Minibinder mutants against MxaD

The target is the MxaD protein from Methylobacillus.

Target sequence: MVSSGINVDKQLSVRESVVLEASASEVWATIGLFGDMAWHPALASTEIVHGEEGQPGAMRVLTLKGGGTIHETLTAWDGQEMTLSYSITESVLPVSDYSATLSIQRDGSRSRVLWVSQFNRKPPSDDQAAIEAITGVFQSGLAQLKAVFR

Starting minibinder, 63 residues: DDDERERIKRSLLNFLMAIINYLMERRRARRDDDGGDDDDEREFREAQEAIAVLMQFIQDILA

A model of the two together, with the target as the first chain:
Amino acid sequence: MVSSGINVDKQLSVRESVVLEASASEVWATIGLFGDMAWHPALASTEIVHGEEGQPGAMRVLTLKGGGTIHETLTAWDGQEMTLSYSITESVLPVSDYSATLSIQRDGSRSRVLWVSQFNRKPPSDDQAAIEAITGVFQSGLAQLKAVFR
Amino acid sequence: DDDERERIKRSLLNFLMAIINYLMERRRARRDDDGGDDDDEREFREAQEAIAVLMQFIQDILA
Repeated sequence: MVSSGINVDKQLSVRESVVLEASASEVWATIGLFGDMAWHPALASTEIVHGEEGQPGAMRVLTLKGGGTIHETLTAWDGQEMTLSYSITESVLPVSDYSATLSIQRDGSRSRVLWVSQFNRKPPSDDQAAIEAITGVFQSGLAQLKAVFR
Repeated sequence: DDDERERIKRSLLNFLMAIINYLMERRRARRDDDGGDDDDEREFREAQEAIAVLMQFIQDILA
């Protein structure tokens, strides 16, 4: 087992989940595309600007409906396990050292979407502001999925 | 359905307010330099524009 300083360096985490009334494969078809986050209500657009869909190292730019951008790199993608992980390289969000995983677990004919992140605050914001921003992103996205996949 | 719609609105508002507060804090820090650096003025103006559009998005959510 290798212990790394990465875990010591990230002091904040947000974890959200939702149970959806749809199969895992149906939900994955919606949320598993790194280049397409049209399902998230805060975003005006999503574009892969480097690399290819589903390939680690791909980079996307997310544009918020109010303007402002979030630049992310895909760090892991597994269509069979229905999981993807990414990091933020540049954004208007008050976070640094950010990584996250979005995954789906089969729950019979339903599915559970799990969205987990680890990060630090980005000054001048405090820890609470960083947590609130990411919590709002996760909760609004998952609530939208709940509304779509009732 | 109404419960999910309200949850989406509340979560978006929390998210947008966190971004706006961050941009306001960052804008204030840049303004402390009183100097006329073109990059500082541009970043201040860009933050100010982003705040205005996000505030409009908030108004649309509350309408």

None of these binders has been made or assayed, so every structure and every effect on binding is computed rather than measured.

The first mutant, L12E+F15N, shows a large predicted loss and is dropped. In the starting design, Leu12 of the binder's first helix rests on target Pro41, Ala42 and Ser140, while its neighbor Phe15 covers target Ala42, Leu64, Leu93, Ala133, Gly136 and Val137. The mutant cannot be placed reliably on the target. Polar groups are probably costly to bury against this mostly nonpolar surface, though the two changes cannot be judged separately.

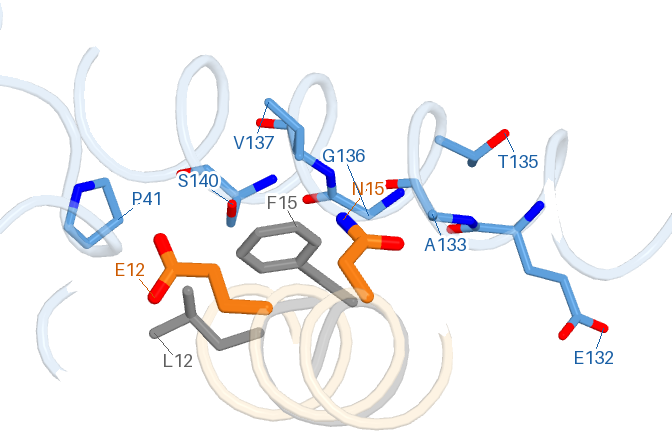
L12E+F15N laid onto the earlier pose near target Pro41, Ala133, Val137 and Ser140, with old side chains in gray, new ones in orange and target residues in blue. Throughout, dashed lines are the polar contacts of just the one model drawn; a bond that most other predictions lack is treated as absent in the text.

With A18Y+F57I, predicted affinity decreases sharply, and the starting design stays. Binder Ala18 sits against target Ala133, and Phe57, in the second helix, lies on target Lys65. No dependable binding mode emerges for the mutant. Tyrosine may be too large for the space around the alanine, or isoleucine may be a poor substitute for the flat ring, or both.

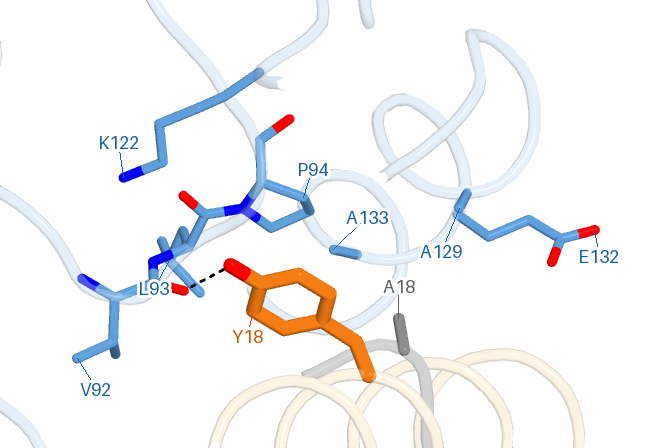
A18Y with target Leu93, Ala129, Glu132 and Ala133.

I19F also brings a large predicted loss and is set aside. Binder Ile19 meets target Leu93, one aliphatic side chain against another, whereas with phenylalanine the position of the binder becomes uncertain. Both residues are hydrophobic, so the likely problem is the size and shape of the ring.

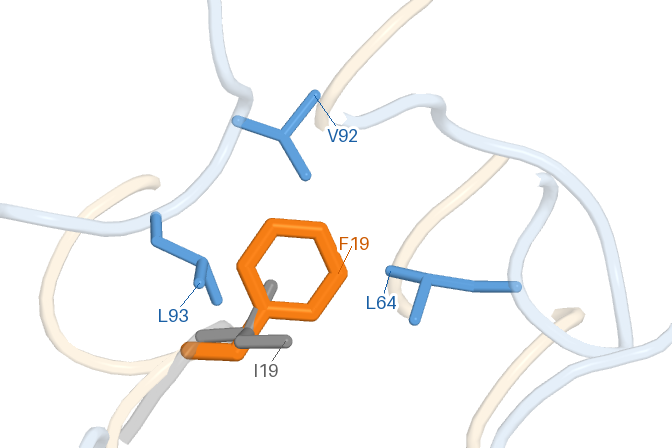
I19F with target Leu64, Val92 and Leu93.

I8G leaves predicted affinity about the same and is not kept. Ile8, early in the first helix, contacts target Pro41, Ala143 and Gln144, while glycine only grazes Ser140 and Ala143. The isoleucine appears to contribute less than its contacts would suggest.

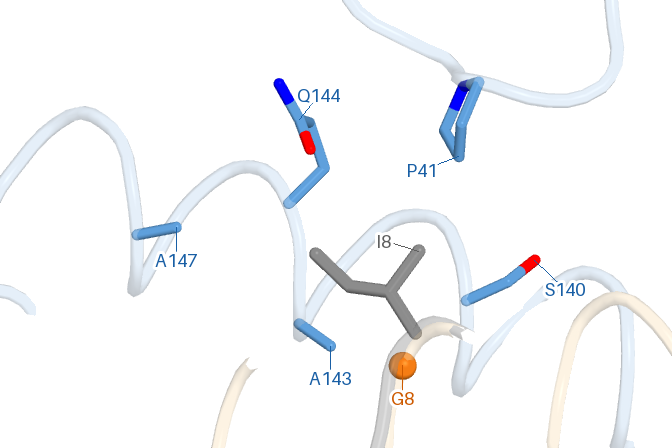
I8G with target Pro41, Ser140, Ala143 and Gln144.

F15A gives a predicted gain and becomes the working design. Of the broad patch that the phenylalanine covered, alanine touches only target Ala133 and Gly136. Elsewhere, binder Ile8 trades target Pro41 and Gln144 for Gln139, Ala18 reaches Ala129, Tyr22 reaches Lys122, and Glu4 leaves Lys146. A plausible reading is that a small side chain lets the helix settle more comfortably against the target helix, where Gly136 allows a close approach.

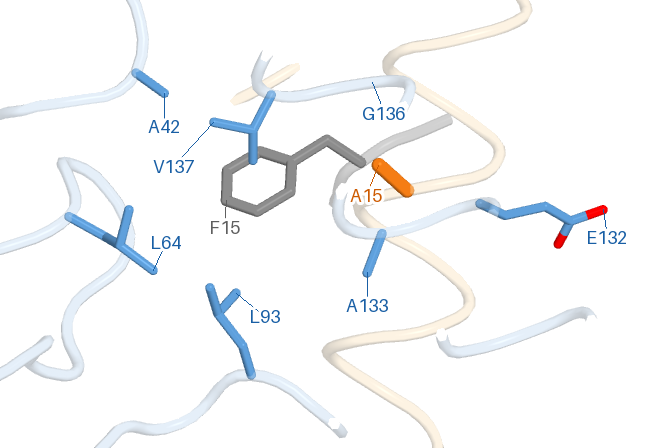
F15A with target Ala42, Leu64, Leu93, Ala133, Gly136 and Val137.

For N14Y the predicted loss is large, so the working design is unchanged. Binder Asn14 lies against Glu132 on the target helix, and with tyrosine there the complex has no trustworthy arrangement. The long, rigid side chain may not fit beside that helix.

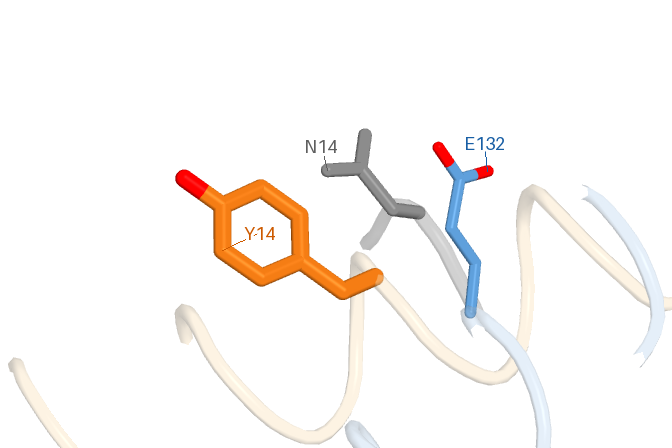
N14Y with target Glu132.

Predicted affinity decreases steeply with Y22W, which is discarded. Binder Tyr22 nestles among the target loop residues Val92, Leu93, Pro94, Lys122 and Pro124, where prolines and aliphatic groups make good partners for an aromatic ring. The tryptophan mutant finds no clear place on the target, suggesting that this site takes a single ring more readily than a fused pair.

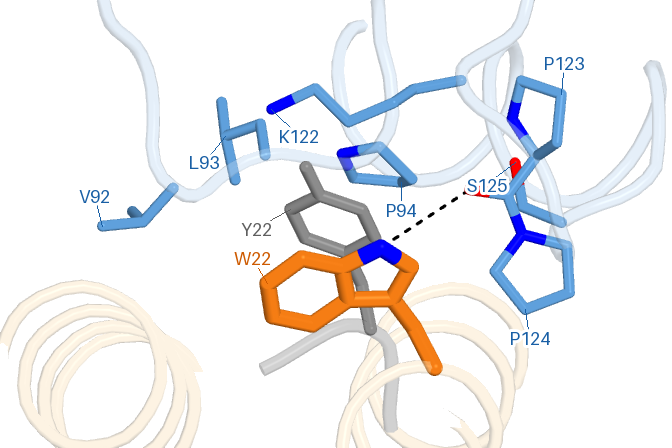
Y22W with target Val92, Leu93, Pro94, Lys122 and Pro124.

N14L increases predicted affinity and is carried forward with F15A. Leucine keeps the contact with target Glu132 and extends it to Thr135 and Gly136. Toward the binder's N-terminus, Asp1 regains a salt bridge with target Arg150, and Glu4 meets Lys146 and Ala147. Binder Ser11 gives up its hydrogen bond to target Gln139, while Ile8 and Ala18 lose their contacts with Gln139 and Ala129. Leucine favors helices and seems able to cover this stretch of the target without the bulk of tyrosine.

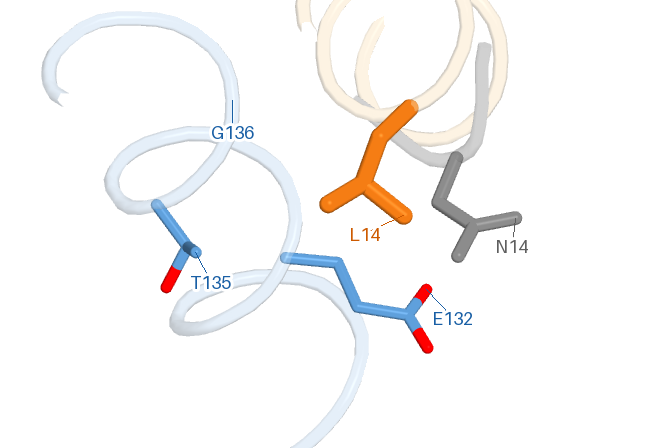
N14L with target Glu132, Thr135 and Gly136.

D1E makes no appreciable difference to predicted affinity and is not adopted. The binder's terminal aspartate pairs with target Arg150, but the longer glutamate only brushes it. Meanwhile, binder Ser11 recovers its hydrogen bond to target Gln139, and Glu4 leaves Ala147. The salt bridge may be worth little, as is common for exposed pairs at chain ends.

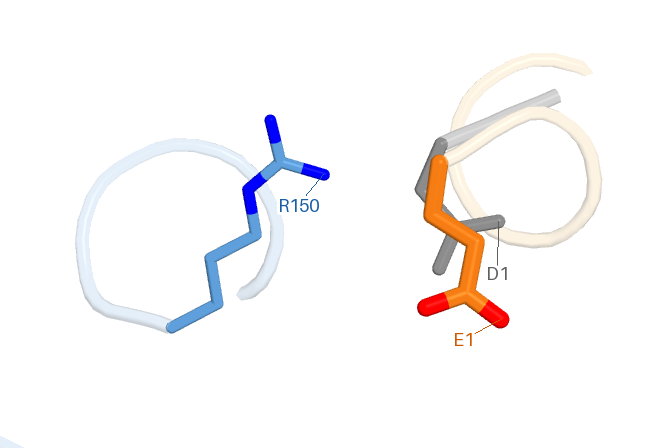
D1E with target Arg150.

L54G produces a predicted loss and is rejected. Leu54, in the binder's second helix, makes only light contact with target Leu64 and Gly67, and glycine makes similarly light contact with Gly66. The Asp1 salt bridge to target Arg150 disappears, as does the contact of binder Phe57 with target Ala42. The slight contacts at position 54 hardly explain the result, but removing the side chain may loosen the helix while offering the target nothing in return.

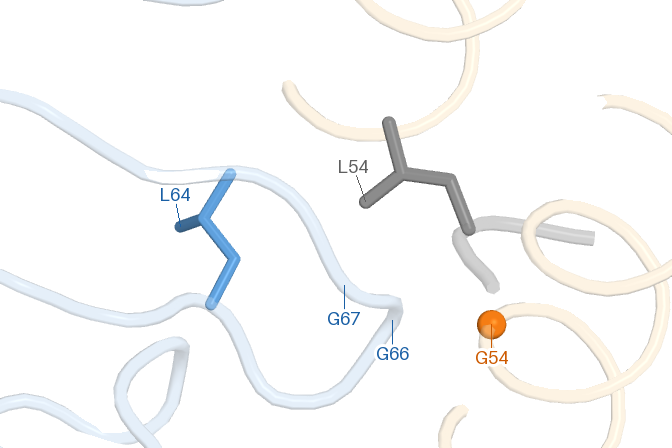
L54G with target Leu64, Gly66 and Gly67.

E4W+S11H causes a large predicted loss, and neither change is kept. Binder Glu4 lies along target Ala143, Lys146 and Ala147, and Ser11 sits close against Gln139 and Ser140. With both enlarged, there is no reliable model of the complex. Crowding between the helices is a reasonable guess, but either change could be responsible.

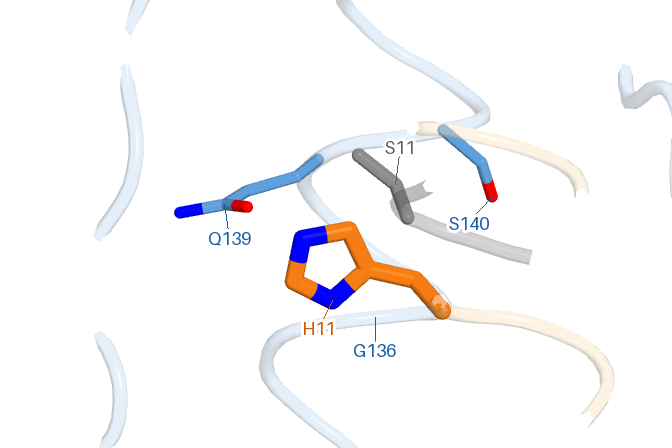
S11H laid onto the earlier pose beside target Gly136, Gln139 and Ser140.

Under F57D, predicted affinity decreases greatly, and the working design stands. Binder Phe57 rests on target Ala42 and Lys65, whereas aspartate holds no lasting contact. Binder Val53 also leaves target Gly66, and Glu4 leaves Ala147. New contacts from binder Glu43 to target Val92 and from Glu46 to Gly67, along with the restored Ser11 hydrogen bond, do not compensate. Although Lys65 is positively charged, it seems to serve here as a hydrocarbon surface for the ring rather than as a partner for an acid.

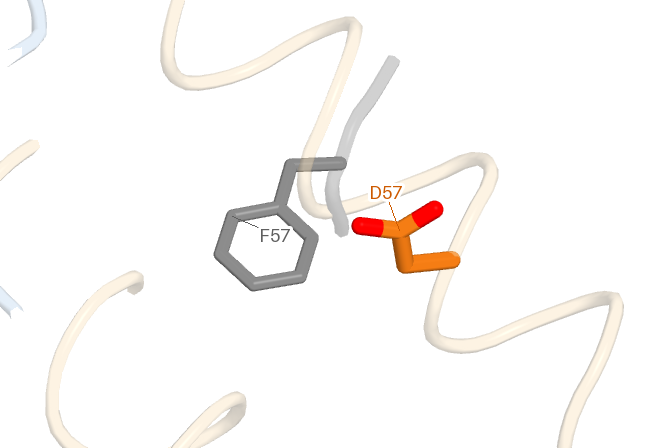
F57D with the old binder laid onto the new pose, and no target residue near enough to be drawn.

V53G+L54N yields a large predicted gain, and both changes join the working design. Binder Val53 had rested on target Gly66 and Gly67, and the glycine that replaces it only skims Gly66. Where Leu54 made glancing contact, Asn54 lies against target Gly66, forms a backbone-to-backbone hydrogen bond with it, and also hydrogen bonds to the backbone of Gly66 and Gly67. Binder Ser11 bonds to target Gln139 again, a close approach between the positive charges of binder Arg26 and target Lys122 is relieved, and Glu4 leaves Ala147.

Glycines leave their backbone accessible, which suits an amide side chain. Asparagine can thus offer bonds that neither a leucine side chain nor glycine could at position 54, and removing the valine may let the loop come close enough. Neither change is tested alone, so the credit belongs to the pair.

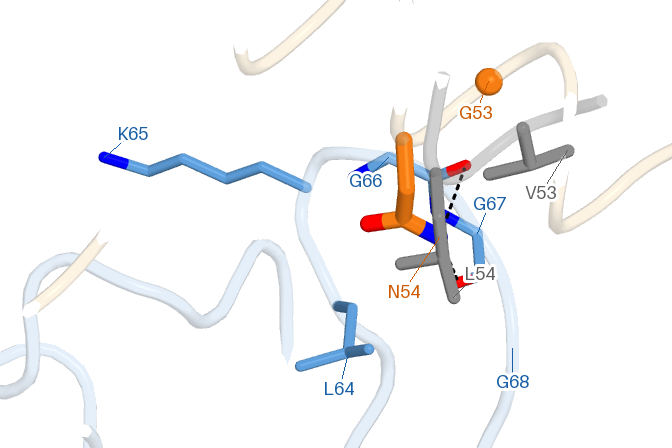
V53G+L54N with target Leu64, Lys65, Gly66, Gly67 and Gly68.

L12N leads to a large predicted loss and is dropped. Binder Leu12 still sits on target Pro41, Ala42 and Ser140, and with asparagine the binder has no well-defined placement. This single change supports what the first mutant hinted at: position 12 appears to need a nonpolar side chain, and even an uncharged amide is a poor match.

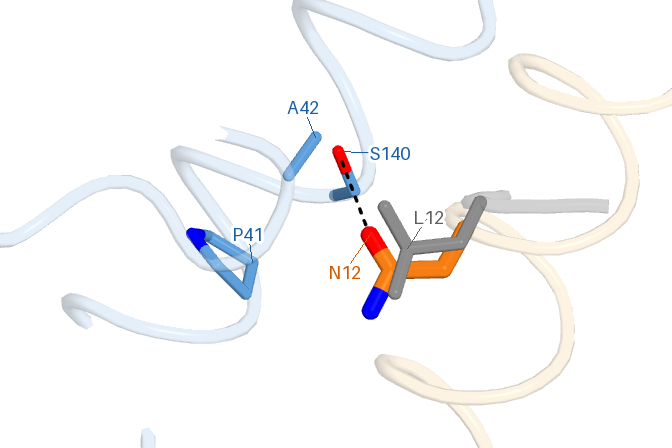
L12N with target Pro41, Ala42 and Ser140.

Predicted affinity is essentially unchanged by S11A+Q56A, which is not carried forward. Binder Ala11 touches the same target residues as serine, Gly136, Gln139 and Ser140, but lacks the hydrogen bond to Gln139. Position 56 has no persistent target contact as either residue, and binder Glu4 regains target Ala147. Small size may matter more at position 11 than the hydroxyl does.

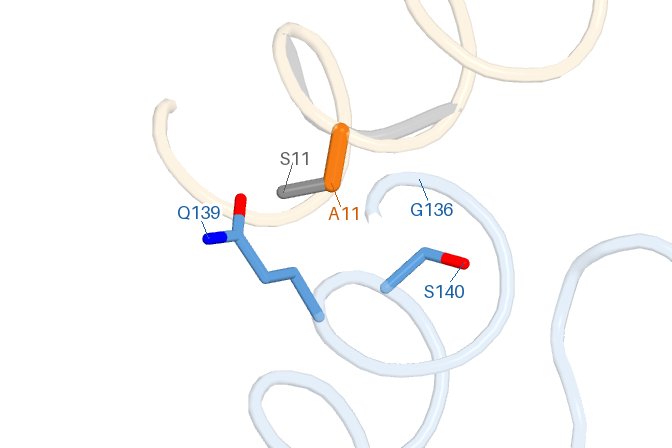
S11A with target Gly136, Gln139 and Ser140.

R7D+A50L is about neutral for predicted affinity, so the working design remains. Binder Arg7 lies on target Ala143, which aspartate scarcely reaches, while Leu50 settles on target Gly67 where alanine only grazed the loop. Binder Glu4 picks up target Ala147 and a salt bridge with Arg150, Ser11 moves its hydrogen bond from Gln139 to the backbone of Ser140, and Leu23 leaves Val92. Either these positions are tolerant or the effects cancel.

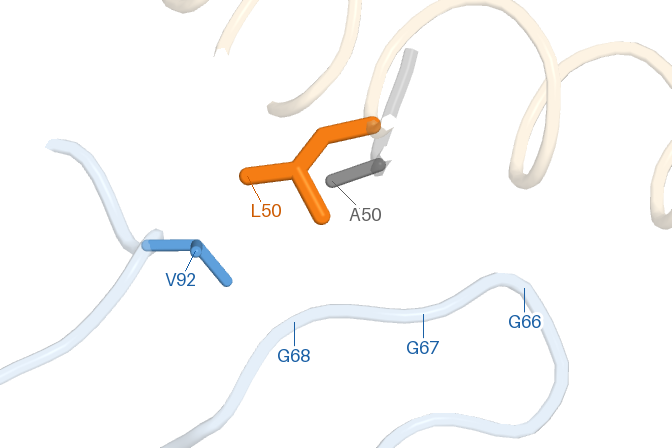
A50L with target Gly66, Gly67, Gly68 and Val92.

E49R brings neither a clear predicted gain nor a loss and is left out. Glutamate and arginine at this second-helix position both make only marginal contact with target Gly66, and binder Glu4 again picks up target Ala147. The side chain probably points mostly into solvent, where reversing its charge matters little.

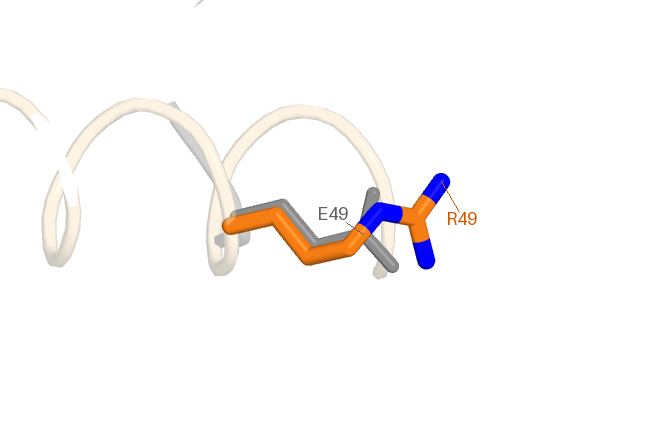
E49R, with no target residue close enough to be drawn.

With E4D+Q48K, predicted affinity stays roughly level, and the changes are not taken up. Shortening binder Glu4 to aspartate moves its contact from target Lys146 to Ala147, while position 48 stays clear of the target as either residue. The hydrogen bond from binder Ser11 to target Gln139 and the contact of Phe57 with Gly66 are lost, apparently at little net cost.

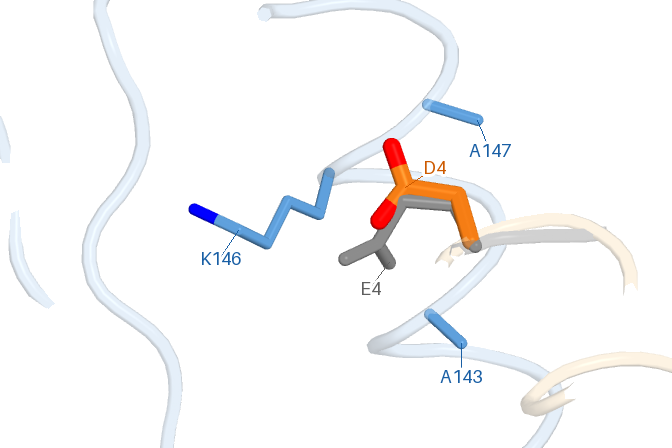
E4D with target Ala143, Lys146 and Ala147.

The best design overall is the working design carrying N14L+F15A+V53G+L54N. It shows a large predicted gain over the start, and its interface is modelled with confidence.

Final sequence: DDDERERIKRSLLLALMAIINYLMERRRARRDDDGGDDDDEREFREAQEAIAGNMQFIQDILA

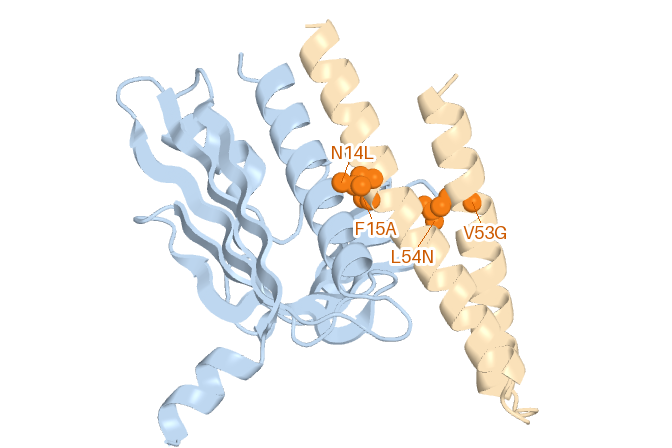
The whole final complex, with the target in pale blue, the binder in pale orange and the side chains that differ from the start as orange spheres.

Against MxaD, the predictions favor a first helix with closely fitted, largely nonpolar side chains. Binder position 12 suits leucine on target Pro41 and Ala42, position 14 leucine along Glu132, Thr135 and Gly136, and position 15 a small alanine facing Gly136 and Val137. Farther along, Ile19 and Tyr22 suit the target loop residues from Val92 to Pro94, with the tyrosine also reaching Lys122 and Pro124. Small residues look safest at binder positions 11 and 18, although larger ones are tried there only alongside other changes.

In the second helix, the predictions favor Gly53 together with Asn54, which hydrogen bonds to the backbone of target Gly66 and Gly67, and the ring of Phe57 against target Lys65. Binder positions 1, 4, 7, 8, 48, 49, 50 and 56 accept at least one alternative with little predicted effect. The choices to avoid, by these predictions, are a polar residue at 12, tyrosine at 14, larger rings at 19 or 22, glycine alone at 54, and an acid at 57.